# Nanobody mutations at a helical site on a Cellulomonas uda protein

A tyrosine flanked by leucines and charged side chains marked the helical site on the target, a tetracyclin repressor-like C-terminal domain-containing protein from Cellulomonas uda. Nothing was measured in the laboratory; all structures and binding outcomes were computed.

Target sequence: MTRARLDVASVTAWWRVFLTKPGHVDQLDAIGGPRRAHRLADQIRVVAVNAEGPTAATQLRAAGEALLVSAWLRATRRGAPGGAPTPPVGFDVAVTALAGLYLIDEAFRLIAEGSTRDTS

Starting nanobody sequence: EVQLQASGGGLVQAGGSLRLSCAASGRTSRIWTMAWFRQAPGKEREFVTAIDWRIGIASYTDSVKGRFTISRDNAKNTVYLEMNSLKPEDTAVYYCATATTGFLRFKYSEGDMDYWGQGTQVTVSS

The predicted pose of the binder on its target:
């Protein structure tokens, strides 16, 4: 096992734990994290979604996952092989991860809206 | 299209605790945040706390940090506000609200919210 440490599900779970700690939320807020994350997500959305490619939801999810993995690698560099990621995480890196989650959340909402549209 | 029902208010002594609930119904798939606001007599409605629907990031106004905890129950489309160490200045009508448009923030203003519940009275006596 453990080679799956870099799979997207494990990385997403790690970031979810990090980003939901109250002290970390406060620190992210203090540096304008949500607004910075939205600006980054907007920039990525503009370049990631191609009308000739897969659905917008698929492309947004892929872009968001790439941001999460990139941020995780930066946050955990030189971590023990197969070990848990270690702090310290710079909150600029956490802003990148938050942007990734924003893109994934948007992708989910597009799918949910497509499945709940209808009639009347 | 989203209906919100807040409950759990009441009268409590200073230092006491209450738990508020807000149940969402209708087209809840569009909700991306649930927030609590409060309005004390003679004051404007103010942001208290919010939690995002999918990730679970919670934020709080400074005056309630460490005393209030927001949480959610995905299966019931319900959020809870656990209020501990209550003070007389916490006396207010508490409203839950949701956003289905816009983008995620940690703290919200009234204009960021799309749907509102009716509110539940919390009174903290000294």
């Amino acid at each position: 096992m453990t080679r799956a440490r870099l799979d997207v599900a494990s990385v997403t779970a790690w970031w979810r734990v990090f980003l939901t700690k109250p002290g970390h939320v406060d620190q992210l807020d203090a540096i304008g994290g949500p607004r910075r994350a939205h600006r980054l997500a907007d920039q990525i959305r503009v370049v990631a979604v191609n009308a000739e490619g897969p659905t917008a939801a698929t492309q947004l999810r892929a872009a968001g996952e790439a941001l999460l993995v990139s941020a995780w690698l930066r946050a955990t560099r030189r971590g023990a092989p197969g070990g848990a990621p270690t702090p310290p995480v710079g909150f600029d890196v956490a802003v990148t991860a938050l942007a990734g989650l924003y893109l994934i959340d948007e992708a989910f909402r597009l799918i949910a809206e497509g499945s709940t549209r209808d009639t009347s | 299209e989203v209906q919100l029902q807040a409950s759990g208010g009441g009268l409590v002594q200073a230092g006491g605790s209450l738990r508020l609930s807000c149940a969402a119904s209708g087209r809840t798939s569009r909700i991306w945040t649930m927030a609590w606001f409060r309005q004390a007599p003679g004051k404007e409605r103010e942001f208290v706390t919010a939690i995002d629907w999918r990730i679970g990031i919670a934020s709080y106004t400074d005056s309630v940090k460490g005393r209030f905890t927001i949480s959610r129950d995905n299966a019931k489309n319900t959020v809870y506000l656990e209020m501990n160490s209550l003070k007389p200045e916490d006396t207010a009508v508490y409203y839950c609200a949701t956003a289905t448009t816009g983008f995620l923030r940690f703290k919200y203003s009234e204009g960021d919210m799309d749907y509102w519940g009716q509110g539940t009275q919390v009174t903290v006596s000294s």

Numbering was sequential along each chain and followed no antibody scheme. In the starting binder, CDR1 lay against target Arg109 and Glu113. CDR2 met target Leu19, Val25, Leu101, Asp105 and Phe108, while CDR3 covered a surface that included the tyrosine, Tyr102. Each step mutated the running best, initially this starting design.

## 1. Trp32 to Gln and Leu104 to Ser

When the binder underwent Trp32 to Gln and Leu104 to Ser, its complex with the target was predicted to form far less readily. Trp32 in CDR1 had rested against target Arg109, while Leu104 in CDR3 had contacted target Tyr102 and made a backbone hydrogen bond to target His38. The variant could not be placed reliably and was dropped. Both mutations removed nonpolar surface, and either could have been responsible.

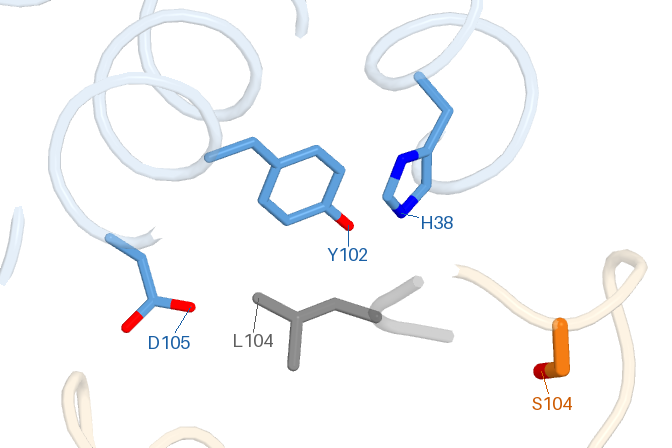
Leu104 to Ser, overlaid on the earlier pose near target His38, Tyr102 and Asp105, with the old side chain gray, the new one orange and target residues blue. In every panel, a dashed line is a polar contact in that particular model; some don't hold up in repeat predictions, and the text doesn't count them.

## 2. Gly56 to Asp and Phe106 to Leu

Upon mutation of Gly56 to Asp and Phe106 to Leu, the modelled complex formed far less readily. Gly56 in CDR2 had only grazed target Thr20, whereas Phe106 in CDR3 had nestled among target Val25, Leu28, Asp29, Pro34 and Leu98. No dependable binding geometry emerged. Losing the ring from this largely hydrophobic patch was a plausible cause, although this step did not separate the mutations.

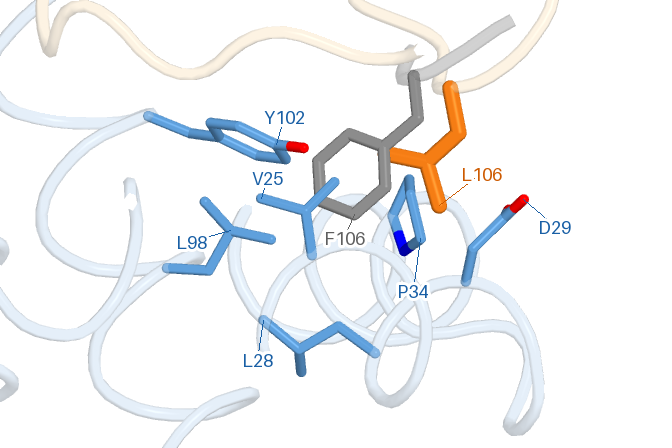
Phe106 to Leu, overlaid on the earlier pose among target Val25, Leu28, Asp29, Pro34, Leu98 and Tyr102.

## 3. Trp32 to Tyr and Phe103 to His

With Trp32 to Tyr and Phe103 to His, predicted affinity improved greatly over the running best. Tyr32 lay against target Arg109 and His103 in CDR3 against target His38, as their predecessors had. Smaller, more polar rings may have suited these polar neighbours, but the unchanged contacts did not explain the gain or assign it to either mutation. Both were carried forward.

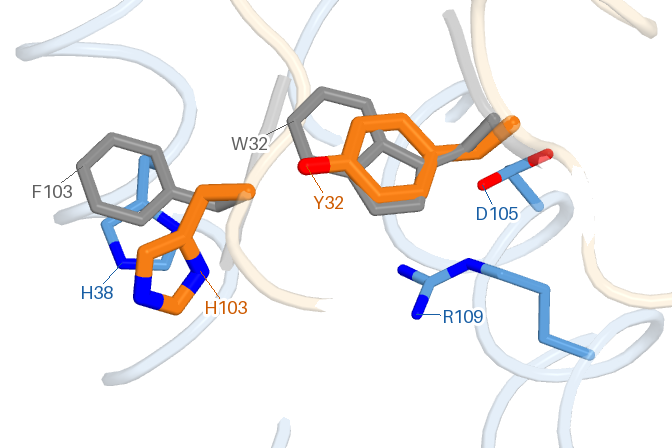
Phe103 to His and Trp32 to Tyr, with target His38, Asp105 and Arg109.

## 4. Gly56 to Ser

When the binder underwent Gly56 to Ser, the complex was expected to form less readily. The glancing contact with target Thr20 disappeared, and serine found no lasting partner. Glycine, which was retained, may have allowed a CDR2 backbone shape that a side chain disfavored.

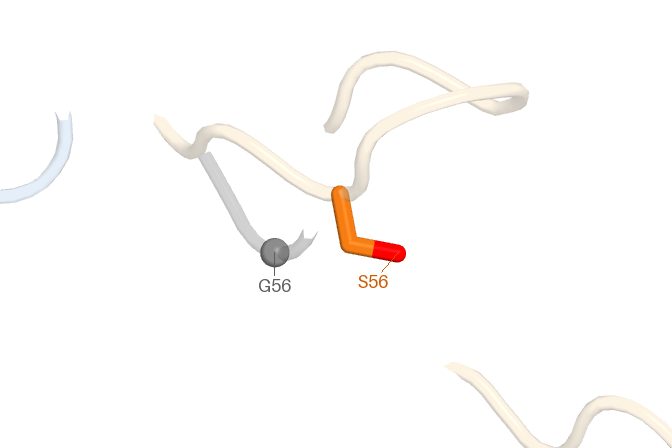
Gly56 to Ser, with no target residue near enough to be drawn.

## 5. Ile57 to Met

Upon mutation of Ile57 to Met, the computed complex formed much less readily. Ile57 in CDR2 had sat against target Leu19, Thr20 and Val25, and the variant had no trustworthy placement. Since methionine is also nonpolar, the result suggested that this patch favored the compact, branched shape of isoleucine over a longer, flexible chain.

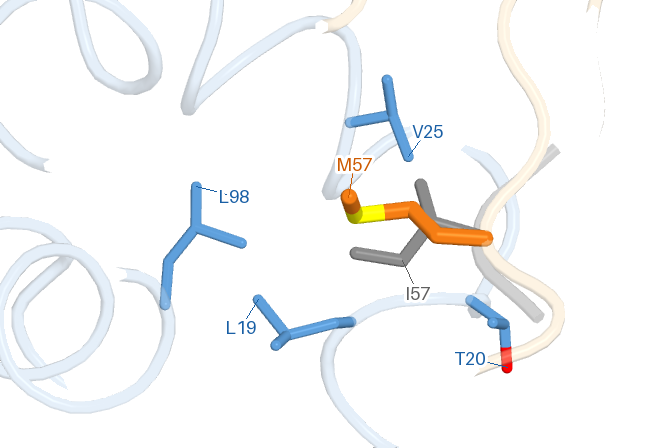
Ile57 to Met, with target Leu19, Thr20, Val25 and Leu98.

## 6. Tyr32 to Ser and Arg54 to Glu

With Tyr32 to Ser and Arg54 to Glu, predicted affinity fell sharply below that of the running best. Tyr32 had contacted target Arg109. Arg54 in CDR2 had formed a salt bridge with target Asp105 and touched Phe108, though it lay near the like charge of Arg109. The variant's position was uncertain. Glutamate could have been repelled by target Asp105, but removing the ring at binder position 32 may also have mattered.

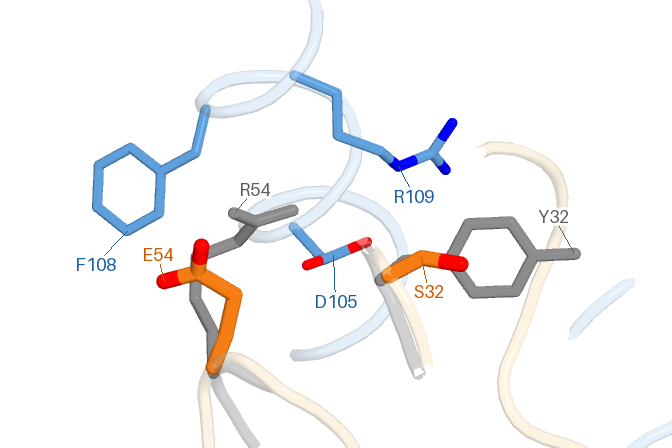
Arg54 to Glu and Tyr32 to Ser, overlaid on the earlier pose near target Asp105, Phe108 and Arg109.

## 7. Ile55 to Leu

When the binder underwent Ile55 to Leu, the complex was predicted to form far less readily. Ile55 in CDR2 had bridged target Leu101 and Tyr102, but leucine kept only Leu101. Binder Ile57 also lost its contact with target Val25. Moving a side-chain branch by one carbon apparently disturbed the fit further along the loop.

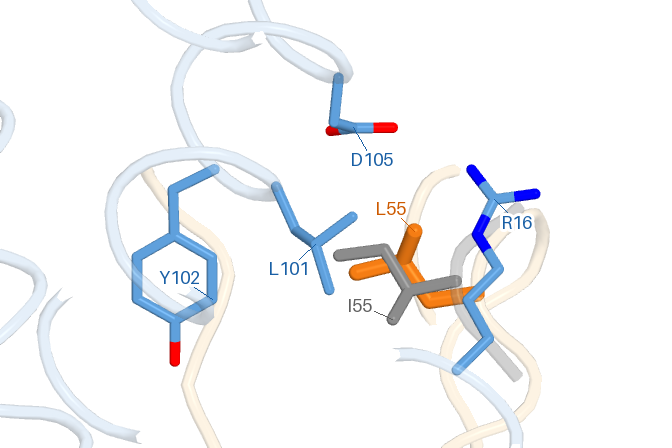
Ile55 to Leu, with target Arg16, Leu101, Tyr102 and Asp105.

## 8. Ile57 to Lys

Upon mutation of Ile57 to Lys, the modelled complex formed far less readily. The isoleucine's contacts with target Leu19, Thr20 and Val25 gave way to an unresolved interface. Burying a charge there would probably be costly, although the methionine result suggested that losing the branched shape could suffice.

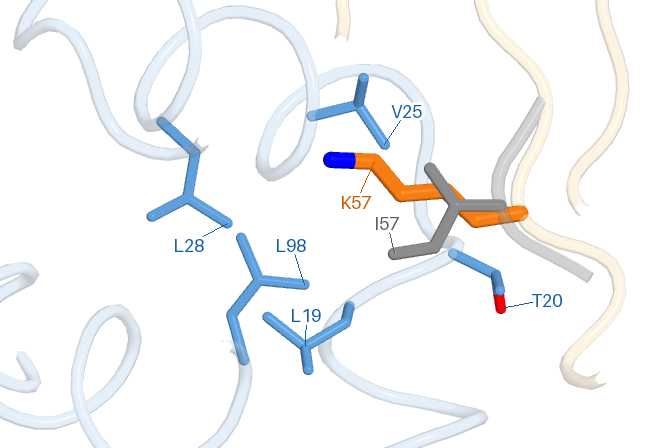
Ile57 to Lys, overlaid on the earlier pose near target Leu19, Thr20, Val25, Leu28 and Leu98.

## 9. Ile57 to Arg

With Ile57 to Arg, computed affinity diminished greatly versus the running best. Again, no credible arrangement replaced the packing against target Leu19, Thr20 and Val25. Methionine, lysine and arginine are all longer than isoleucine and lack its branch near the backbone, so poor fit was a likelier shared explanation than charge.

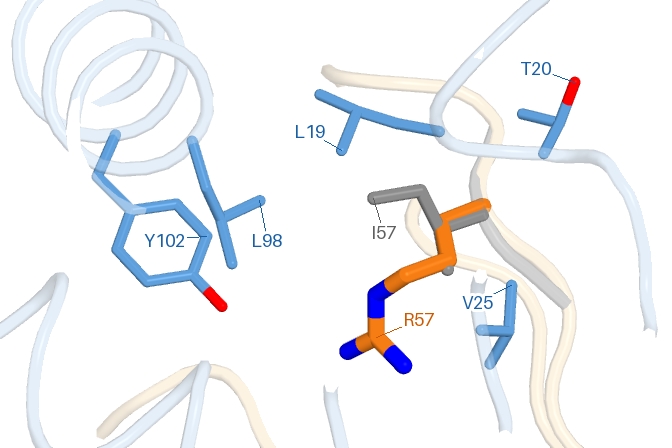
Ile57 to Arg, overlaid on the earlier pose near target Leu19, Thr20, Val25, Leu98 and Tyr102.

## 10. Tyr32 to Phe and Arg105 to Gly

When the binder underwent Tyr32 to Phe and Arg105 to Gly, the complex was expected to form about as readily as before. Phe32 preserved the contact with target Arg109. Binder Arg105 in CDR3 had merely brushed target Pro34 and Tyr102, and glycine still skimmed Pro34.

Elsewhere, binder His103 moved from target His38 to Tyr102, and binder Leu104 lost target Tyr102 and Asp105. That aspartate gained packing from binder Arg54 but now lay near the like charge of binder Asp52. These changes may have offset one another, and neither mutation was kept.

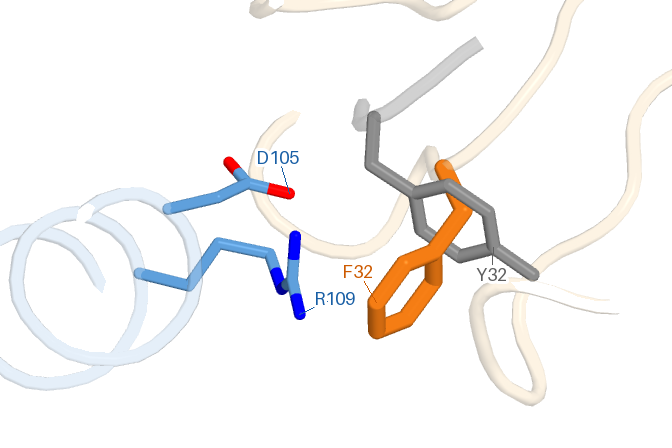
Tyr32 to Phe, with target Asp105 and Arg109.

## 11. Tyr32 to Phe and Arg54 to Tyr

Upon mutation of Tyr32 to Phe and Arg54 to Tyr, the predicted complex formed much less readily. The old residues had engaged target Arg109, Asp105 and Phe108, whereas the variant had no well-defined position. Because Phe32 had been tolerated in step 10, albeit with another mutation, suspicion fell mainly on the loss of the salt bridge from Arg54 to target Asp105.

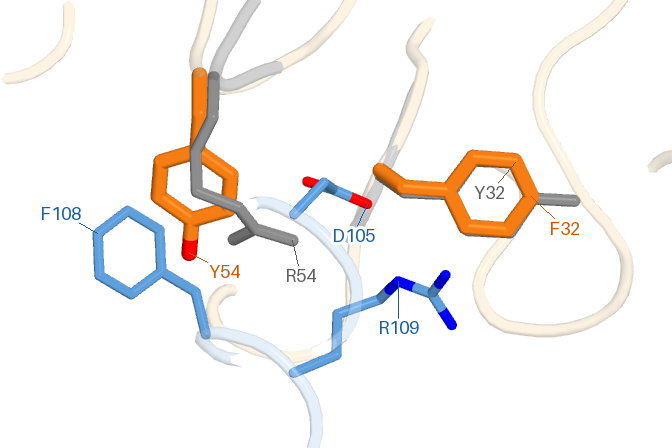
Arg54 to Tyr and Tyr32 to Phe, overlaid on the earlier pose near target Asp105, Phe108 and Arg109.

## 12. Leu104 to Pro

With Leu104 to Pro, predicted affinity improved over the running best. Leucine had leaned on target Tyr102 and Asp105. Proline instead met target Pro34 and His38, and its backbone hydrogen-bonded to that of target Arg35.

The binder shifted, bringing its Asp52 and Arg54 against target Tyr102, with Asp52 forming a hydrogen bond. In exchange, binder Tyr32, Arg54 and His103 lost their packing against target Arg109, Phe108 and His38, respectively. Proline restricts backbone motion and may have steadied CDR3 in this arrangement. The mutation was carried forward.

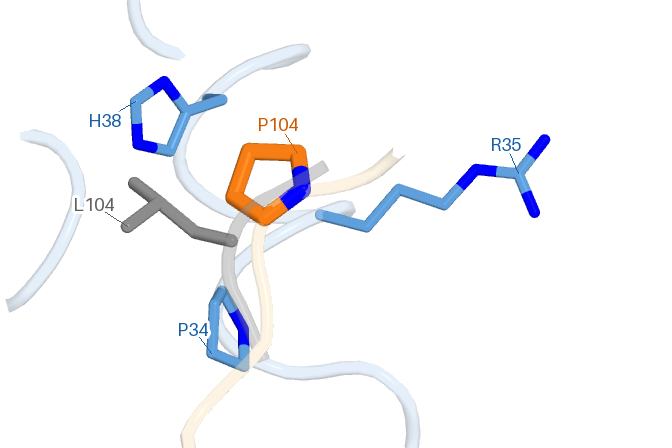
Leu104 to Pro, with the old binder overlaid on the new pose near target Pro34, Arg35 and His38.

## 13. Asp52 to Pro

When the binder underwent Asp52 to Pro, the complex was predicted to form far less readily. Asp52 in CDR2 had touched and hydrogen-bonded to target Tyr102, whereas proline made no persistent contact. The binder shifted, and its Ile57 parted from target Val25. Proline's side chain cannot accept a hydrogen bond, and its rigidity may also have distorted the loop.

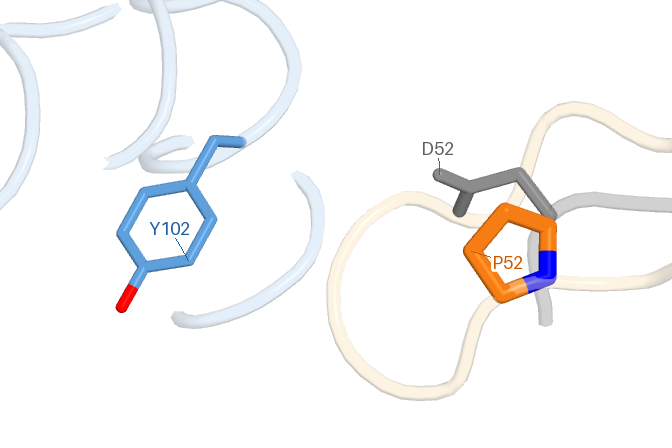
Asp52 to Pro, with target Tyr102.

## 14. Arg54 to Tyr and Phe106 to Arg

Upon mutation of Arg54 to Tyr and Phe106 to Arg, the modelled complex formed far less readily. Arg54 had contacted target Tyr102 and paired with Asp105, while Phe106 had occupied its hydrophobic patch and made a backbone hydrogen bond to target Asp29. No convincing interface remained. Removing the salt bridge or substituting a charge for the nonpolar ring could each have accounted for the loss.

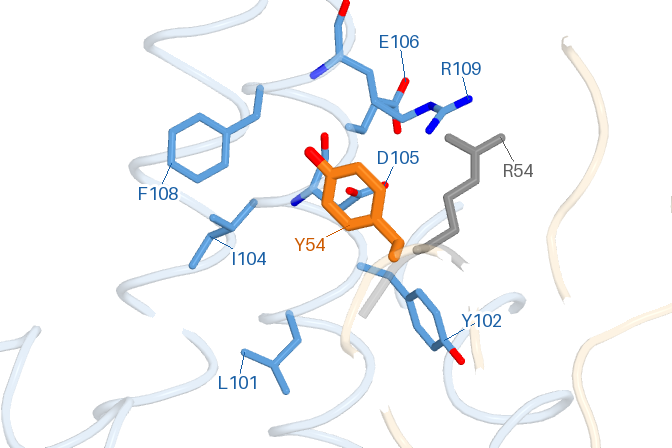
Arg54 to Tyr, overlaid on the earlier pose near target residues including Tyr102, Asp105, Phe108 and Arg109.

## 15. Phe106 to Leu

With Phe106 to Leu, computed affinity diminished greatly versus the running best. The ring had fitted among target Val25, Leu28, Asp29, Pro34 and Leu98, and the leucine variant could not be positioned with any certainty. This mutation alone thus sufficed for a loss like that in step 2, probably because leucine lacked the ring's breadth and flatness.

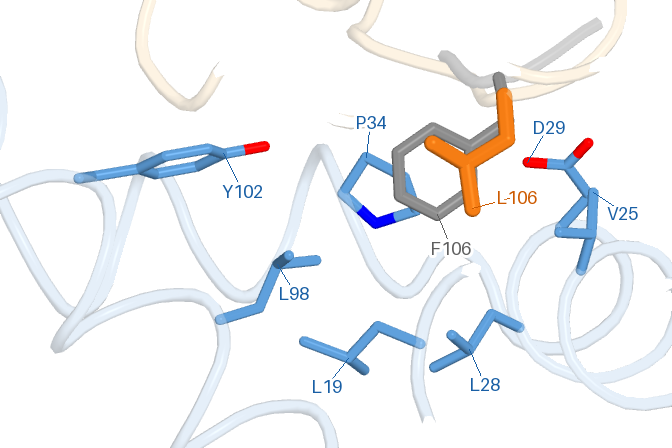
Phe106 to Leu, with target Leu19, Val25, Leu28, Asp29, Pro34, Leu98 and Tyr102.

## The final design and what the target favored

The best design came from step 12 and carried Trp32 to Tyr, Phe103 to His and Leu104 to Pro. It was predicted to bind far better than the starting nanobody, and its interface was modelled with confidence.

Final sequence: EVQLQASGGGLVQAGGSLRLSCAASGRTSRIYTMAWFRQAPGKEREFVTAIDWRIGIASYTDSVKGRFTISRDNAKNTVYLEMNSLKPEDTAVYYCATATTGHPRFKYSEGDMDYWGQGTQVTVSS

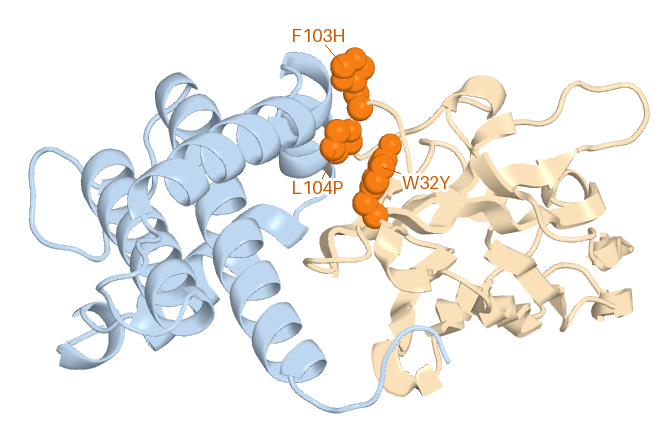
The whole final complex, with the target pale blue, the binder pale orange and side chains that differ from the start as orange spheres.

In the binder's CDR3, the predictions favored an aromatic Phe106 in the patch around target Val25, Leu28 and Leu98, and a rigid Pro104 beside target Pro34 and His38. His103, which finally hydrogen-bonded to target Arg35, was favored jointly with Tyr32, although the latter no longer contacted target Arg109.

In CDR2, they favored a hydrogen-bonding Asp52 for target Tyr102, a positive Arg54 for target Asp105 and a flexible Gly56. Branched isoleucines suited position 55, against target Leu101 and Tyr102, and position 57, against target Leu19 and Val25. Binder Lys65 and Lys107 formed salt bridges with target Asp26 but were never varied.

The predictions argued against proline at binder position 52, a side chain at 56, long side chains at 57 and, from paired mutations only, replacing Arg54 or putting a small polar residue at 32. Even leucine at 55 or 106 was strongly disfavored, suggesting that this target's nonpolar patches required matching shape as well as hydrophobicity.